The target is a MoaD/ThiS family protein from Alphaproteobacteria: MPEQAVAPHPNPLPMLERGTGKGNGSPMAHVTLIGNLRQFTGGVTELDIEAANVRQLFVRLGEKHPALAPHLEKGLAVAIDGQIYQDALLQQIGSDSEVHILPQIAGG

The starting binder is a nanobody: QVQLVESGGGSVQAGGSLRLSCAASGYVDSIDGIAWFRQAPGKGDERVAVIRRSDGATNYADSVKGRFTISQDNAKNTVYLQMNSLKPEDTALYYCASYLEIEGIPFYMNWGQGTQVTVSS

The site centres on the target's strand residues Ile34, Ala79, Gln83, Ile84, His100 and Leu102, bordered by helical Arg38, several loops and a proline-rich N-terminal stretch. Numbering runs sequentially along each chain, with no antibody scheme. All structures and binding changes here are computed, not measured.

Problem 1. If F107D were made, would you expect a stronger or weaker binder?

Solution. Weaker, by prediction. In the binder's CDR3 loop, Phe107 nestles among target Ala79, Gly82, Ile84, His100 and Leu102. With aspartate, the binder cannot be placed reliably. This largely nonpolar patch probably suits a ring better than a small charged group.

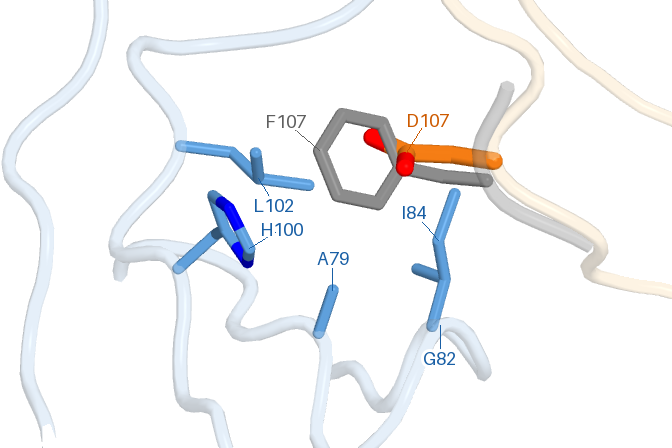
F107D laid onto the earlier pose, with the old side chain gray, the new one orange, and target Ala79, Gly82, Ile84, His100 and Leu102 blue. The close-ups each come from a single predicted structure, whose polar contacts are dashed; the text follows the consensus of the predictions, so the two can differ.

Problem 2. Can P106L be regarded as beneficial for engaging the target?

Solution. Yes, it is predicted to help, and this mutant becomes the running best. Like proline, leucine in this CDR3 position contacts target Pro2. Elsewhere, binder Leu100 reaches target Ile84, and the backbones of binder Tyr108 and Met109 gain hydrogen bonds to target Gln83, while binder Tyr99 leaves Pro2. Removing proline's constraint may let the loop settle against the strand.

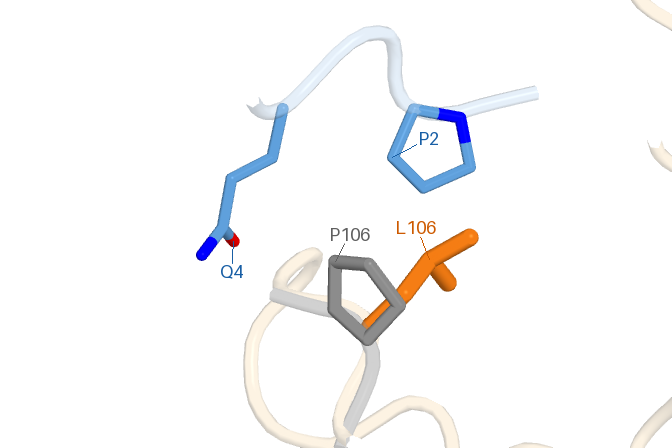
P106L beside target Pro2 and Gln4.

Problem 3. Following E103L, how does the binder compare with the running best?

Solution. It is predicted to bind far worse. Glu103 in CDR3 touches target Ile34, hydrogen-bonds to the backbone of target Gly35 and forms a salt bridge with target Arg38. Leucine can supply neither polar interaction, which may explain why no dependable binding arrangement emerges.

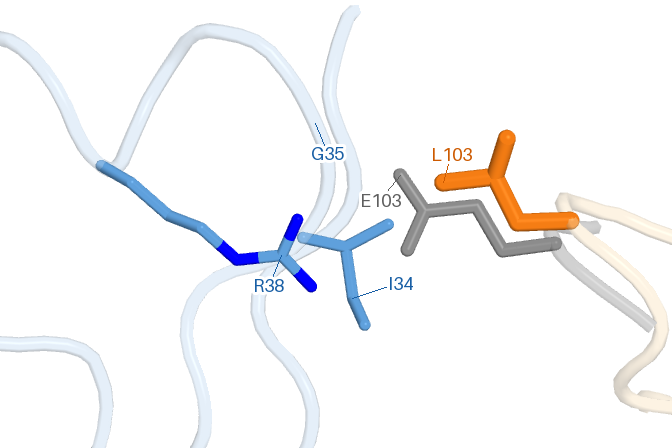
E103L laid onto the earlier pose, with target Ile34, Gly35 and Arg38.

Problem 4. Were the binder to carry I105Y, how would it fare?

Solution. The prediction puts it below the running best. Ile105 in CDR3 only grazes target Gln4. Tyrosine rests against target Ala5, and binder Ile102 gains contact with target Ile34. These added contacts do not explain the decline.

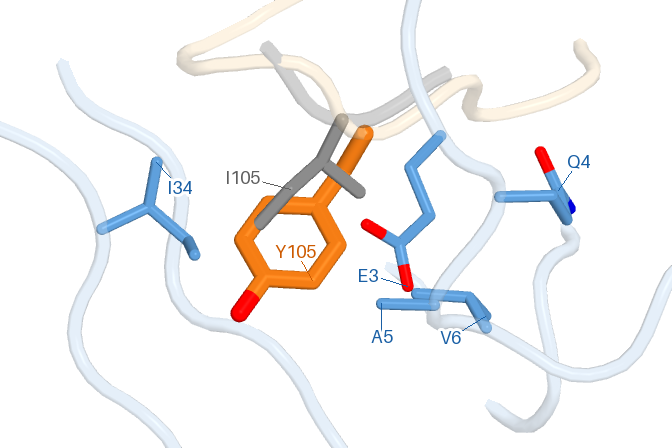
I105Y with target Glu3 to Val6 and Ile34.

Problem 5. Is binding enhanced by Y99H?

Solution. No, predicted binding is essentially unaltered, and the replacement is dropped. Tyr99 in CDR3 merely brushes target Met1, and histidine finds no lasting contact, so little seems to be at stake.

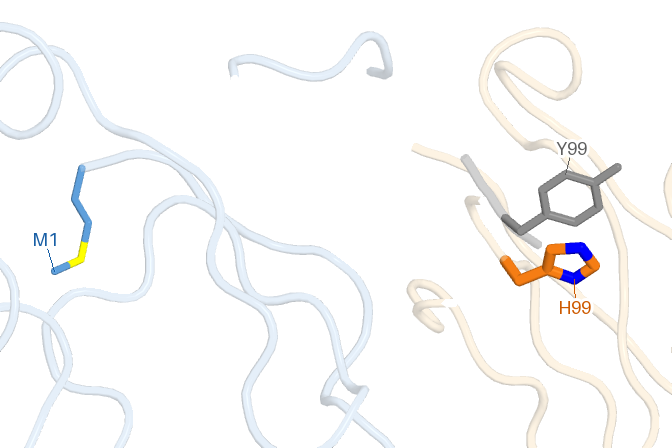
Y99H with target Met1.

Problem 6. Suppose M109Y were present. Would this become a poorer binder?

Solution. Yes, a poorer one, as modelled. Either side chain at this CDR3 position lies against target Ile84, but the mutant loses the hydrogen bonds from binder residues 108, 109 and 111 to target Gln83. Binder Glu101 also leaves target Pro2. The rigid ring may displace a segment that flexible methionine allows to sit close.

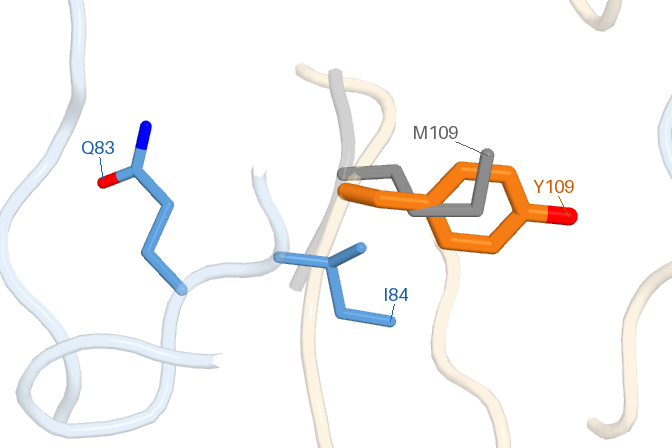
M109Y beside target Gln83 and Ile84.

Problem 7. If R52Y were made, would you call the result stronger or weaker?

Solution. Neither; predicted binding is comparable, and the running best stands. Arg52 in CDR2 contacts target Met1, whereas tyrosine contacts target Pro2, and binder Val50 loses Met1. Trading contacts at the target's tip appears to matter little.

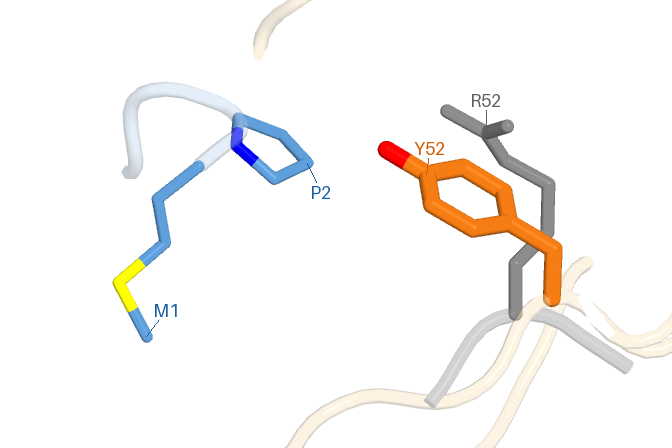
R52Y with target Met1 and Pro2.

Problem 8. Can V50I be regarded as beneficial?

Solution. No, it is computed to be inconsequential and is not kept. Both side chains at this CDR2 position meet target Met1, as might be expected of so similar a pair. Binder Phe37 gains contact with target Ala7, without evident benefit.

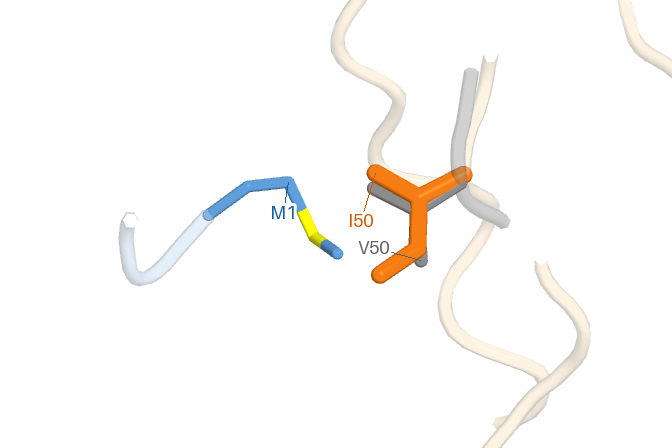
V50I beside target Met1.

Problem 9. Following G104I, how does the binder compare with the running best?

Solution. Its modelled binding is far worse. Gly104 in CDR3 only skims target Pro2 and Gln4, yet the isoleucine mutant has no reliable placement. Glycine may allow a turn beside binder Glu103 that a bulky, branched residue cannot adopt.

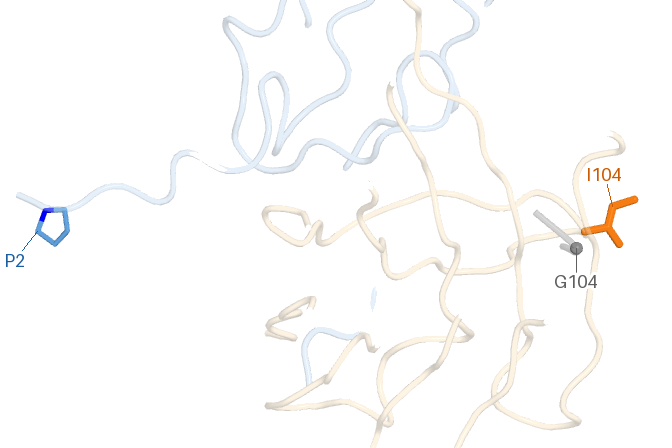
G104I with target Pro2.

Problem 10. Were the binder to carry Y27F, how would it fare?

Solution. It is expected to be on par with the running best, which stays. Without the hydroxyl, this CDR1 ring shifts its contact from target Gly107 to Gly108. Binder Ile102 gains target Ile34, and binder Tyr108 hydrogen-bonds to target Gln4, with no net advantage.

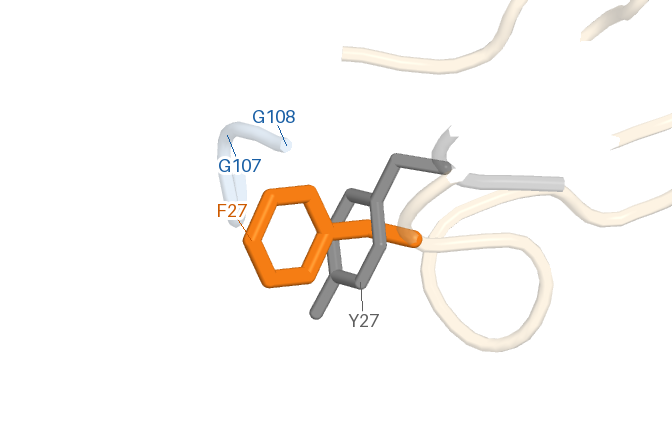
Y27F beside target Gly107 and Gly108.

Problem 11. Is binding enhanced by T58I?

Solution. No, computed binding hardly changes, so threonine remains. Either residue at this CDR2 position scarcely reaches target Met1, suggesting that extra hydrophobic surface has little to cover.

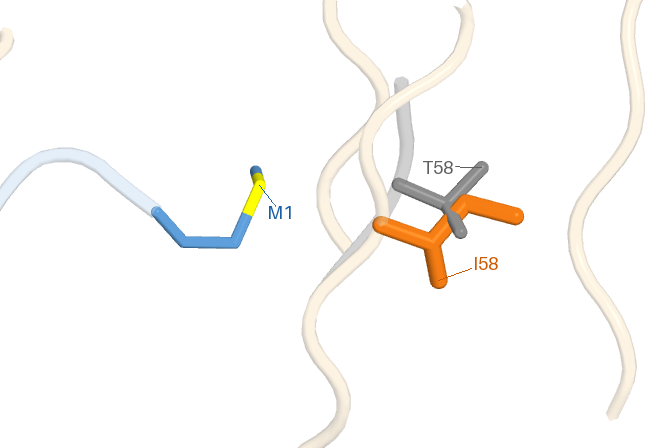
T58I with target Met1.

Problem 12. Suppose Y108T were present. Would this become a poorer binder?

Solution. No, a far better one by prediction, and Y108T joins P106L in the running best. This CDR3 position keeps its backbone pairing with target Gly82 and Ile84. Threonine's side chain adds hydrogen bonds to the Gly82 backbone and to target Gln83. Its hydroxyl sits close to the main chain, apparently within reach of partners that tyrosine's overshoots, and its branched shape may favor a strand conformation.

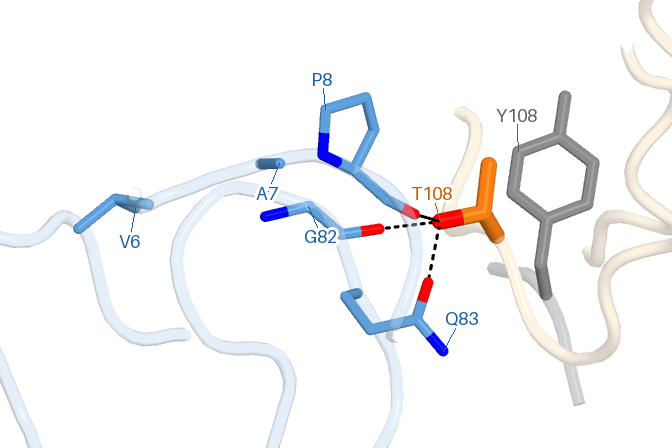
Y108T with target Val6 to Pro8, Gly82 and Gln83.

Problem 13. If L100W were made, would you expect a stronger or weaker binder?

Solution. Much weaker, as predicted from the model. Leu100 in CDR3 sits against target Ile84 and Ile105. Tryptophan also reaches target Leu102 and Pro103, but the binder shifts on the target. Accommodating the large ring probably costs more than the new contacts return.

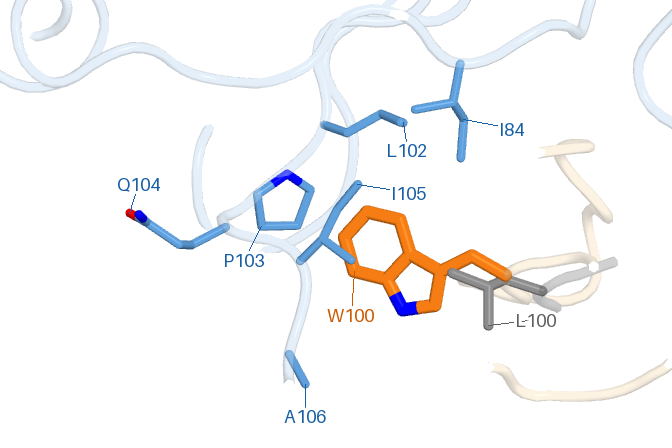
L100W with target Ile84 and Leu102 to Ala106.

Problem 14. Can L100T be regarded as beneficial?

Solution. No, it is predicted to be detrimental. Threonine loses target Ile105 and only grazes target Ile84, while binder Trp111 leaves target His9. Taken with tryptophan, this suggests that the spot prefers a medium-sized hydrophobic side chain.

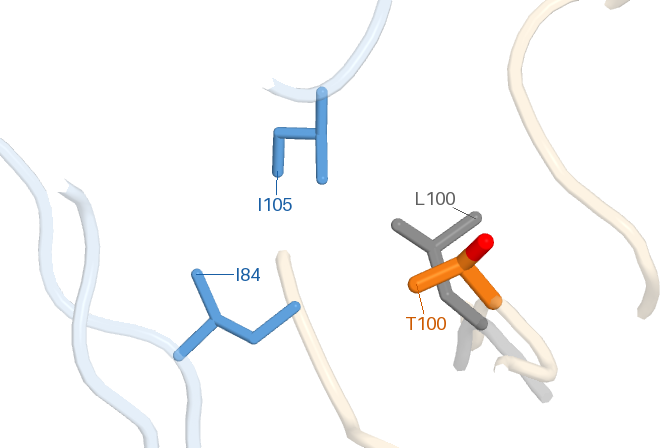
L100T beside target Ile84 and Ile105.

Problem 15. Following I105L, how does the binder compare with the running best?

Solution. It is expected to bind comparably, and isoleucine stays. Binder Ile105 now brushes target His100, while leucine makes equally faint contact with target Pro2, Glu3, Ala5 and His100. This CDR3 position seems too peripheral to distinguish the isomers.

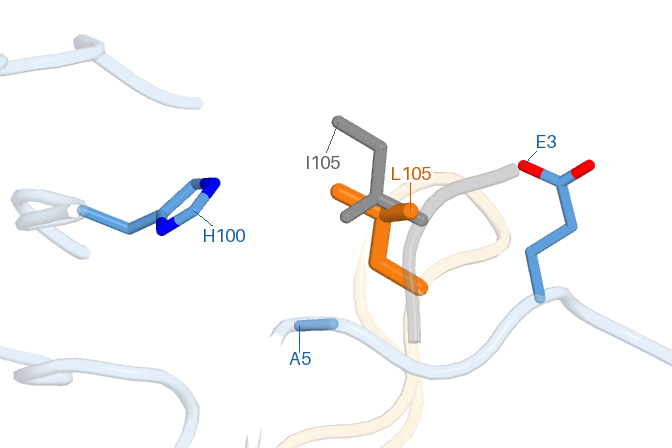
I105L with target Glu3, Ala5 and His100.

Problem 16. Were the binder to carry T108P, how would it fare?

Solution. Far worse than the running best, by prediction. Binder Thr108 hydrogen-bonds with target Gly82, Gln83 and Ile84, whereas the proline mutant yields no trustworthy complex. Proline lacks both the backbone NH and the hydroxyl, so it probably breaks the pairing.

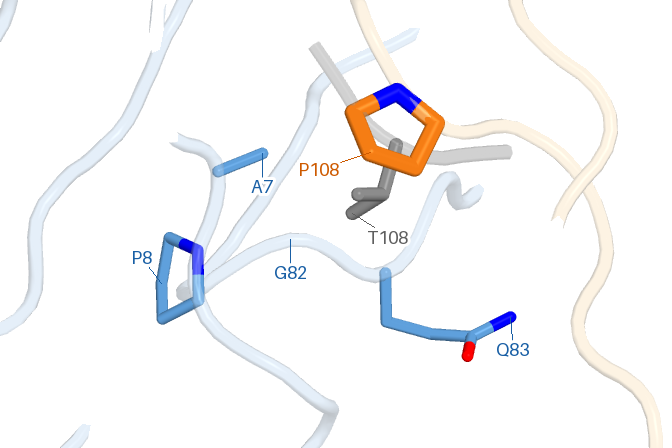
T108P with target Ala7, Pro8, Gly82 and Gln83.

Problem 17. Is binding enhanced by I102F?

Solution. Yes, predicted binding is enhanced, and the replacement is kept. Ile102 in the binder's CDR3 contacts target Leu102. Phenylalanine retains that contact and extends to target Ile34 and Pro103, its flat ring plausibly covering this nonpolar surface more fully.

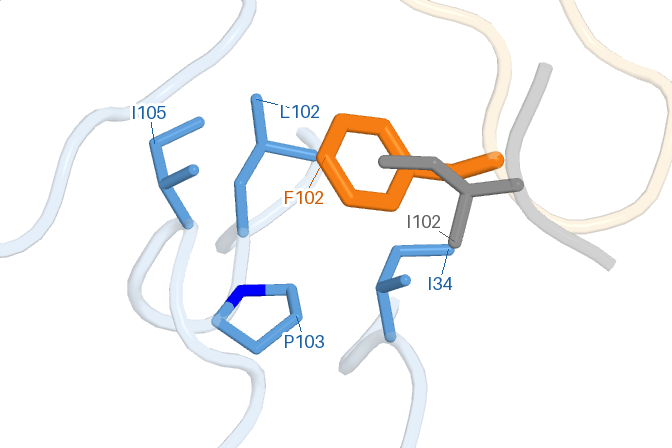
I102F with target Ile34, Leu102, Pro103 and Ile105.

The best design overall carries P106L, Y108T and I102F. Its interface is modelled with confidence, and it is predicted to bind far better than the start.

Its sequence is: QVQLVESGGGSVQAGGSLRLSCAASGYVDSIDGIAWFRQAPGKGDERVAVIRRSDGATNYADSVKGRFTISQDNAKNTVYLQMNSLKPEDTALYYCASYLEFEGILFTMNWGQGTQVTVSS

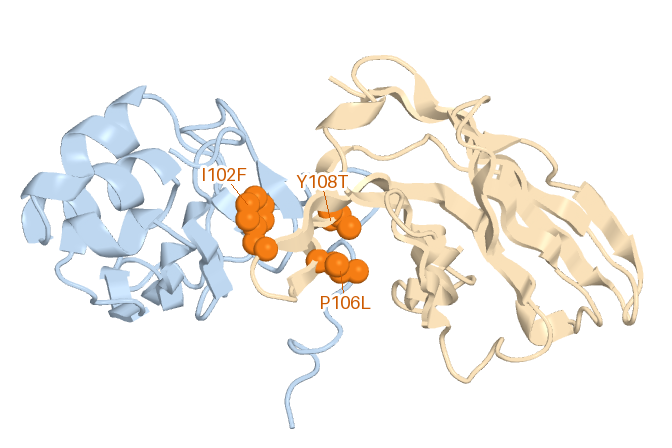
The final complex, with the target pale blue, the binder pale orange and the replaced side chains as orange spheres.

For this target, the predictions favor an interface carried by CDR3. They favor aromatic rings at binder positions 102 and 107, both meeting target Leu102, and a medium-sized hydrophobic residue at 100 against target Ile84 and Ile105. The preferred polar anchors are glutamate at binder 103, facing target Gly35 and Arg38, and threonine at binder 108, paired along target Gly82 to Ile84. Binder Met109 and Trp111 support that pairing through target Gln83, while glycine at binder 104 and leucine at 106 probably serve the loop's shape.

On the binder, the predictions argue against aspartate at 107, leucine at 103, proline at 108, isoleucine at 104, tyrosine at 105 or 109, and either tryptophan or threonine at 100. The replacements tried in CDR1 and CDR2, which face the ends of the target chain, bring no predicted gain.